Q: What is the target, and where is the site?

A: It is a DUF1801 domain-containing protein from Nitrospira sp. The site spans several strands rich in basic and aromatic residues, plus a loop and the adjoining helix.

Q: Here is the target sequence: MSVADYASRIRSAILETPHVVSHSLGYEDRPPVAGIIKGAATFADGAILHFKDYLQLNPNAIRLKYAYHYVTATGSLIFRYDNARDPAARDLPTYPHHRHSHTGLEASSGPPLSEVLREAAALVKRP

And the starting nanobody, numbered sequentially along the chain: EVQLVESGGGLVQPGGSLRLSCAASGFTFNRYYEIGWVRRAPGKGEELVARISLKDGSTSYADSVKGRFTISADISKNTAYLQMNSLRVEDTAVYYCAKDEGFFHEYVGDFDYWGQGTLVTVSS

Predicted complex (target, then binder):
């Protein structure tokens, strides 16, 4: 799988997500077998999901690093999923995967971006 | 294997200065890295205080520290620094050095490797 193929799957997931009014999506090969995805999806209430994946692409795509950061139009955190080796997350059973929210830091399965897009869409306040 | 080790924290009076260091162990700095300083204090959450790109030396700072803090890096010594001047009680926090490879980073979660932190206490 190439980084372009992975990016095409992400683009499809964004286009299938309700309440997205605009998006950006970029990618870059990191030879021999790595790739980077970076982008954002803006929702109808002005909230923005920023996303980044650092991928190992051969034989299959594996997310070595990811950060999915959902913020309000004014920049306040709604939630963040990431697998950074954050010392605050060290004791979670899912380490290094974790989720930040207003209630603090909690365990996370490390959901794929498509699931995170749906979670963000479900929180859109407009209708 | 990959470690970032912070030093230089301590107790200082308001208006004082401290210089934090972040030394790489188990790897060497290269120009694809971005280095950041993140601080955490009880009741205040987390803040990306300063960031430097090793590619072009570009920096950015949180509004709360602009004009008072300066980030720098010495690639030949595998060390980054945070010079903190005109310290205030509000600057009291654990300061973490963090790094990532790749894109410009605005958010705490974008950094993949963190040090263990160094405590800075600003108190009279």
């Amino acid at each position: 799988m190439s980084v372009a193929d992975y990016a095409s799957r992400i683009r499809s997931a964004i286009l299938e997500t309700p309440h997205v009014v605009s998006h950006s999506l970029g990618y870059e090969d990191r030879p021999p077998v790595a790739g980077i995805i970076k982008g954002a999806a803006t929702f109808a209430d002005g909230a923005i999901l920023h996303f980044k994946d650092y991928l190992q692409l051969n034989p299959n795509a594996i997310r070595l690093k990811y950060a999915y950061h959902y913020v309000t139009a004014t920049g306040s955190l709604i939630f963040r999923y990431d697998n950074a080796r954050d010392p605050a997350a060290r004791d979670l059973p899912t380490y290094p995967h974790h989720r930040h929210s207003h209630t603090g830091l909690e365990a996370s399965s490390g959901p794929p971006l498509s699931e995170v897009l749906r979670e963000a869409a479900a929180l859109v306040k407009r209708p | 294997e990959v470690q970032l080790v912070e030093s230089g924290g301590g107790l200082v009076q308001p208006g004082g200065s401290l210089r934090l260091s972040c030394a790489a162990s188990g790897f060497t700095f290269n120009r694809y890295y971005e280095i950041g300083w993140v601080r955490r204090a009880p009741g205040k959450g987390e803040e990306l205080v300063a960031r430097i790109s090793l590619k072009d030396g570009s920096t950015s700072y949180a509004d709360s520290v602009k004009g008072r803090f300066t980030i720098s890096a010495d690639i030949s010594k595998n060390t980054a620094y945070l010079q903190m001047n005109s310290l205030r009680v509000e600057d009291t926090a654990v300061y973490y050095c963090a790094k990532d490879e790749g894109f410009f980073h605005e958010y705490v979660g974008d950094f993949d490797y963190w040090g263990q932190g160094t405590l800075v206490t600003v108190s009279s």

What are the comparisons based on?

A: All structures and effects on binding are computed predictions, not laboratory measurements. Each variant builds on the incumbent, the best design so far.

Q: Would His105Arg/Tyr107Lys be a gain or a loss? In the binder's CDR3, His105 rests against target Lys52, and Tyr107 against target His50 and His69.

A: A predicted loss, with no reliable binding arrangement. Added positive charge probably suits this basic surface poorly, though neither mutation is tested alone.

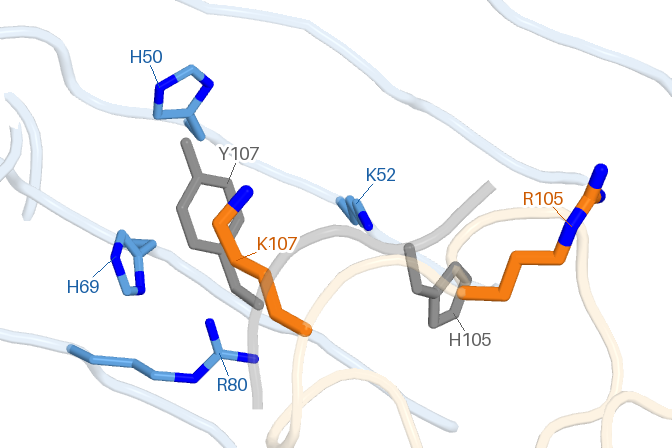
His105Arg/Tyr107Lys near target His50, Lys52 and His69, with old side chains gray, new ones orange and target residues blue. Only one of the repeated predictions is pictured each time, with dashes for its possible hydrogen bonds; only those that persist from model to model count as bonds in the text.

Q: Does Phe104Asn/Tyr113Val leave binding unchanged? Phe104 grazes target Lys52, while Tyr113 lies against target Arg85.

A: Yes, predicted binding is about unchanged. Asn104 brushes target Lys38, Val113 has no steady partner, and binder Glu101 gains contact with target Tyr54, perhaps compensating.

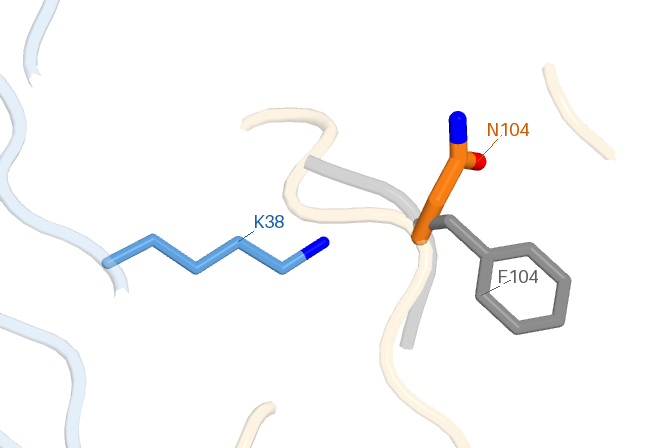
Phe104Asn beside target Lys38.

Q: How does Asp112Pro fare against the incumbent? Asp112 touches target Lys65 and shares a backbone hydrogen bond with target Arg85.

A: It is predicted to fare worse, and cannot be placed confidently. Proline lacks an amide hydrogen and restricts the backbone, which may disrupt that pairing.

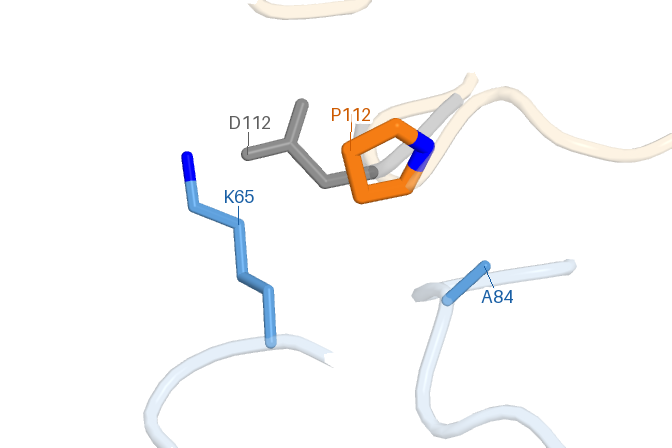
Asp112Pro near target Lys65 and Ala84.

Q: Suppose the same aspartate becomes serine. Is Asp112Ser an upgrade?

A: No, more of a wash in the prediction. Serine keeps both contacts, although binder Tyr107 loses target His50. The charge at 112 seems dispensable here.

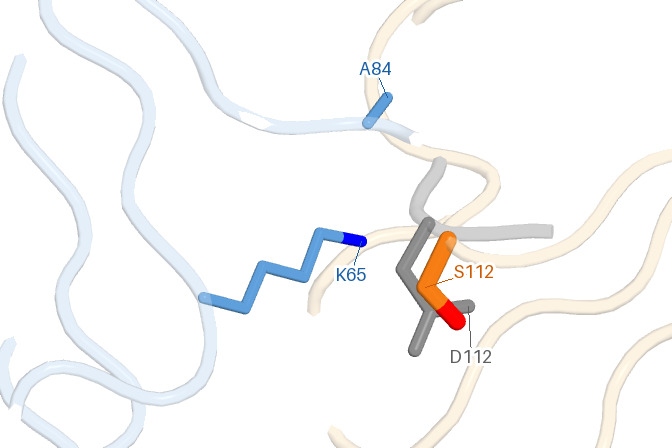
Asp112Ser near target Lys65 and Ala84.

Q: I only want variants that improve binding. Does Val108Gln qualify? Val108 lightly touches target Arg80.

A: It doesn't; predicted binding drops, and no convincing complex forms. A compact nonpolar side chain may fit beside that arginine better than a longer polar one.

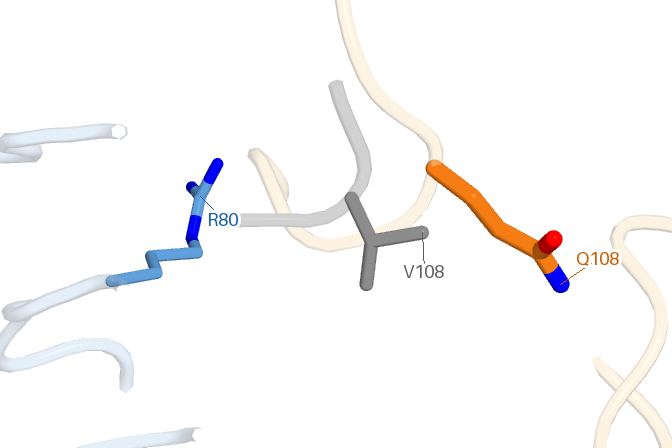
Val108Gln beside target Arg80.

Q: Is Gly102Glu/Gly109Ala a gain or a loss? Gly102 skims target Arg30, and Gly109 skims target Ala67, Arg80, Asp82 and Ala84.

A: A computed loss, leaving the binder's placement uncertain. Either glycine might provide clearance or flexibility that CDR3 needs.

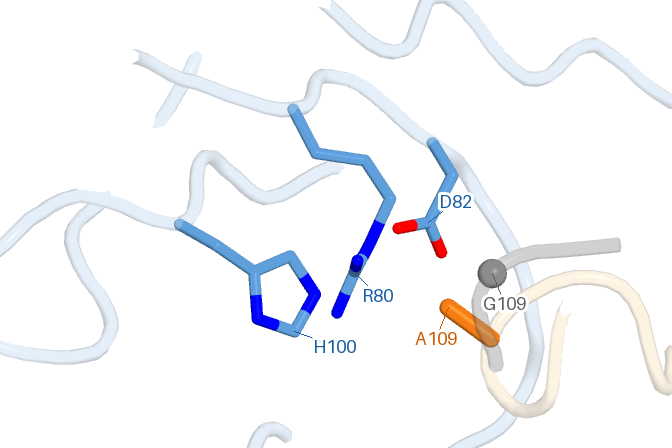
Gly109Ala among target Arg80, Asp82 and His100.

Q: Does Asp110Met leave binding unchanged? Asp110 makes marginal contact with target Lys52 and Ala67.

A: No, modelled binding goes down, with no dependable fit. Removing a negative charge near that lysine is a plausible cause.

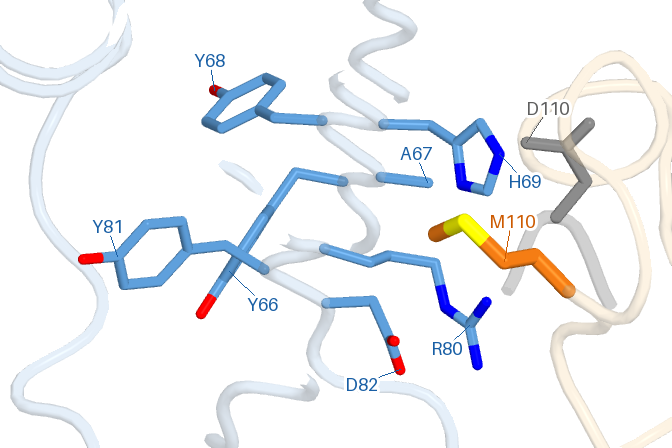
Asp110Met laid onto the earlier design's pose, near target Ala67, His69, Arg80 and Asp82.

Q: How does Asp110Gln, replacing that same aspartate, fare?

A: Worse in the prediction, again without a settled orientation. Polarity alone apparently cannot replace aspartate's charge or short reach.

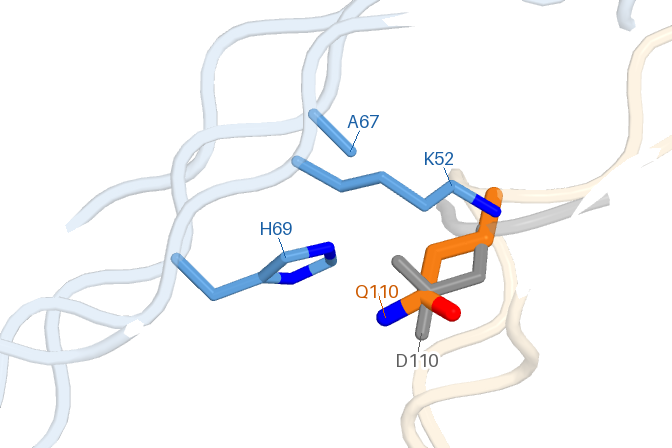
Asp110Gln near target Lys52, Ala67 and His69.

Q: Would Glu34Val be an upgrade? Glu34, in CDR1, has no consistent contact with the target.

A: Yes, a predicted upgrade, and it becomes the incumbent. Val34 has no such contact either, so contacts don't explain the gain. Valine may help support the nanobody's own structure.

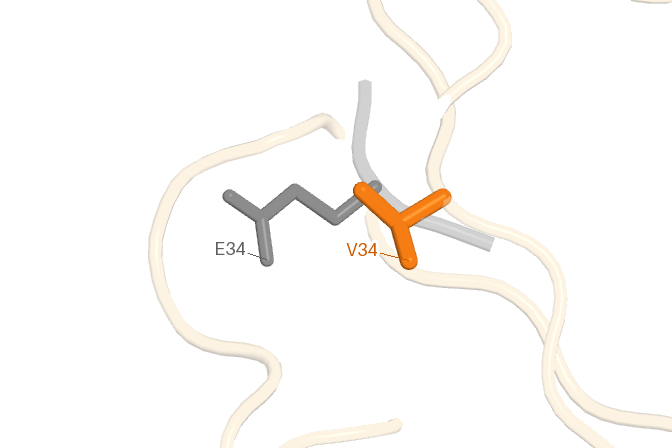
Glu34Val, with no target residue close enough to draw.

Q: With Val34 in place, does Asp112Glu qualify as an improvement? Asp112 still meets target Lys65 and the backbone of target Arg85.

A: It doesn't; expected binding falls. Glutamate retains both contacts, leaving the cause unclear. Since serine is tolerated, extra length may be the drawback.

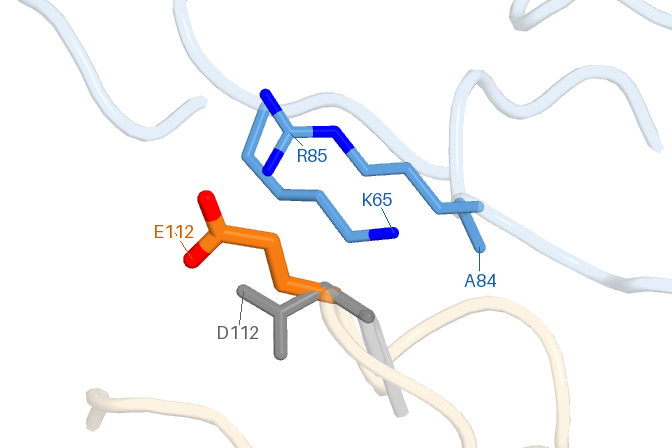
Asp112Glu near target Lys65, Ala84 and Arg85.

Q: Is His105Gly a gain or a loss? In this incumbent, His105 has no lasting target contact.

A: A predicted gain, and it is carried forward. Gly105 has no partner itself, but binder Glu101 gains a backbone hydrogen bond to target Lys65. Binder Phe103 leaves target Arg30 and Ile36 to lie against target Lys52, bonding to it through the backbone, while binder Phe104 loses that lysine. Glycine probably lets the loop settle differently.

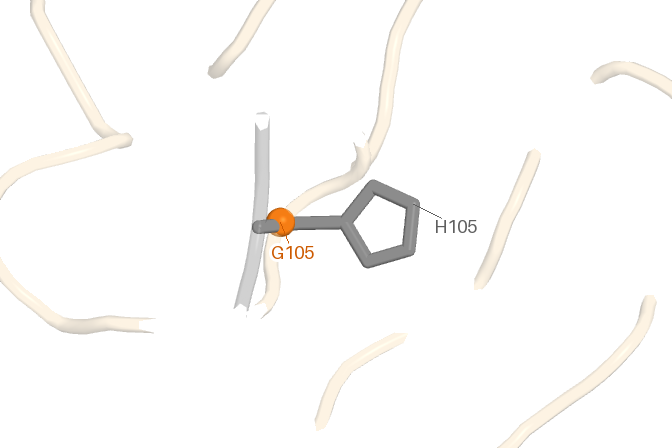
His105Gly, with no target residue near enough to show.

Q: Does Glu101Pro leave binding unchanged? Glu101 now has that backbone bond to target Lys65.

A: No, predicted binding falls sharply, and no trustworthy complex emerges. Proline may distort the loop, beyond disturbing a single bond.

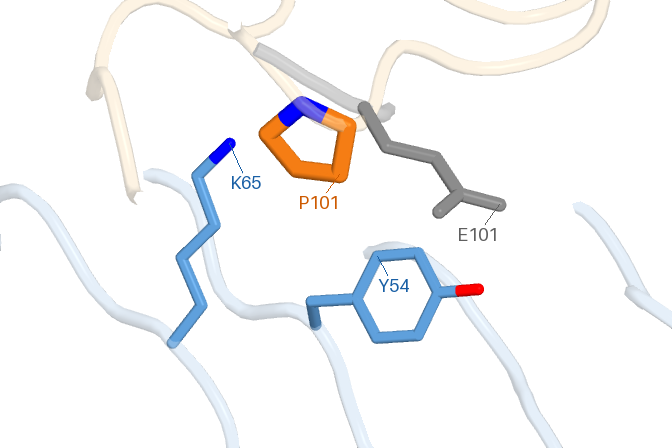
Glu101Pro laid onto the earlier design's pose, near target Tyr54 and Lys65.

Q: How does Tyr113Arg fare? Tyr113 leans on target Arg85.

A: Far worse, by prediction, with no clear docking position. Valine is tolerated here in an earlier double mutation, so repulsion between arginines seems likelier than a strict need for tyrosine.

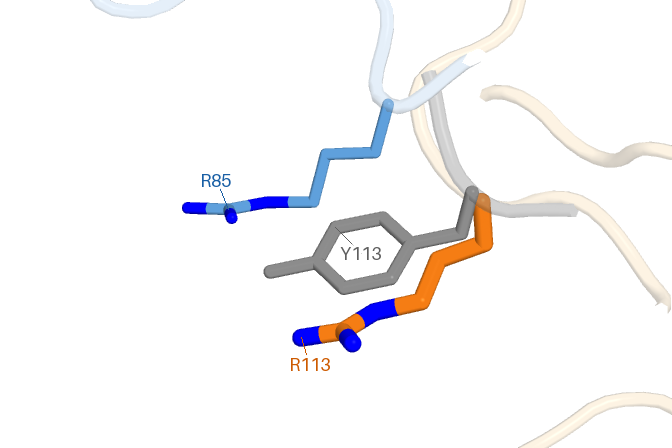
Tyr113Arg beside target Arg85.

Q: Would Asp110Gln be an upgrade on this incumbent? Asp110 now sits against target Lys52 in a salt bridge, and its backbone hydrogen-bonds to target Lys65.

A: No, a large predicted downgrade. The binder shifts, and Gln110 makes only a backbone bond to target Lys52. Binder Glu101 and Phe103 lose their backbone bonds, salt bridges rearrange, and binder Lys99 approaches the like-charged target Lys65. Aspartate probably holds the loop in register.

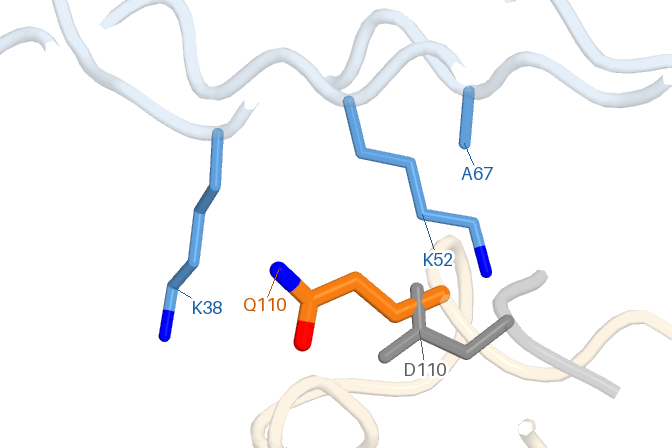
Asp110Gln near target Lys38, Lys52 and Ala67.

Q: Does Gly102Ser/Phe104Trp qualify as an improvement? Gly102 grazes target Arg30, Ile36 and Tyr54, and Phe104 rests on target Lys38.

A: It qualifies; predicted binding rises, and both mutations are kept. Ser102 meets target Tyr54 and hydrogen-bonds to target Lys65, which loses its bond to binder Glu101's backbone. Trp104 spans target Ile36, Lys38 and Lys52. The small hydroxyl, the broader ring or both could be responsible.

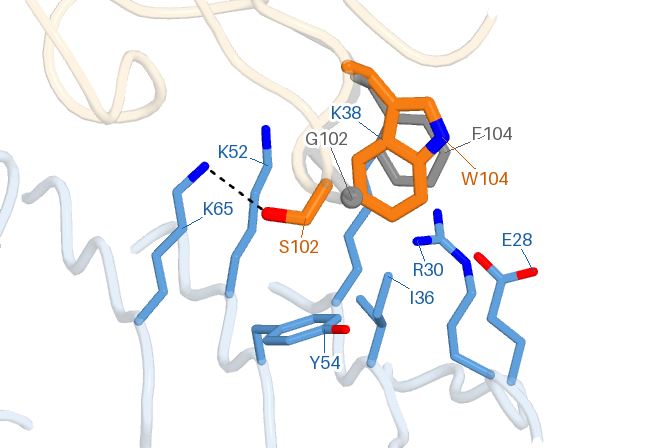
Gly102Ser/Phe104Trp among target Ile36, Lys38, Lys52, Tyr54 and Lys65.

Q: Would Arg31Lys/Glu101Tyr be a gain or a loss? Arg31 in CDR1 has no regular target partner, and Glu101 only brushes target Lys65.

A: A large predicted loss. Lys31 remains unengaged, and Tyr101 lies against target Tyr54 and Lys65. Binder Ser102 loses both those partners, and binder Phe103 loses its backbone bond to target Lys52. Tyrosine may displace its neighbor, though the two mutations cannot be separated.

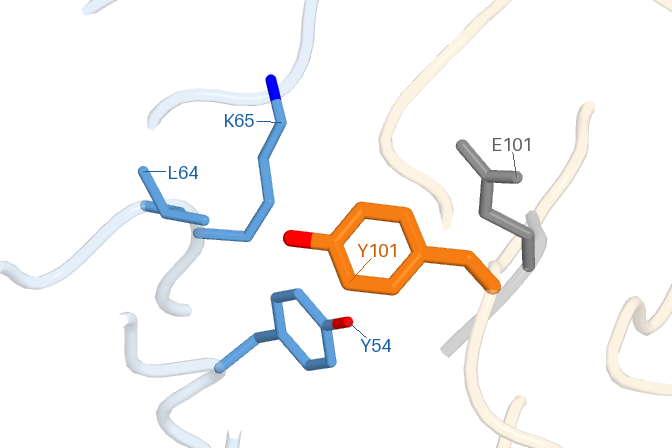
Glu101Tyr near target Tyr54, Leu64 and Lys65.

Q: Which design ranks best overall?

A: Glu34Val/Gly102Ser/Phe104Trp/His105Gly, predicted to bind far better than the start, with a confidently modelled interface: EVQLVESGGGLVQPGGSLRLSCAASGFTFNRYYVIGWVRRAPGKGEELVARISLKDGSTSYADSVKGRFTISADISKNTAYLQMNSLRVEDTAVYYCAKDESFWGEYVGDFDYWGQGTLVTVSS

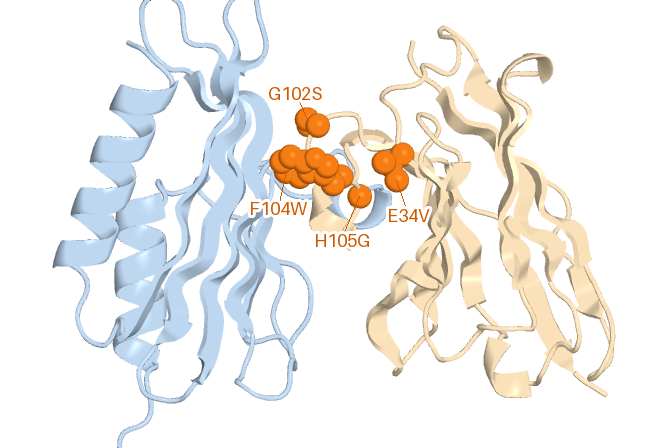
The whole final complex, target pale blue and binder pale orange, with side chains that differ from the start as orange spheres.

Q: What does this target want from a binder?

A: The predictions favor an acidic, aromatic CDR3 over the target's lysines. Binder Asp110 pairs with target Lys52, Glu106 with target Lys38 and Lys52, and Asp100 and Asp112 with target Lys65, though serine also serves at 112. Binder Phe103, Trp104 and Tyr107 cover the strands, and compact Val108 meets target Arg80. Valine at 34, glycine at 105 and serine at 102 alongside Trp104 are also favored.

The framework adds contacts that no variant tests: salt bridges from binder Arg40 to target Asp86 and binder Glu46 to target Arg80, with binder Tyr96 and Trp114 against target Pro87.

The predictions disfavor added positive charge in CDR3, proline at 101 or 112, glutamine at 108, glutamate at 112 and losing the aspartate at 110. Less certainly, they disfavor a bulky ring at 101.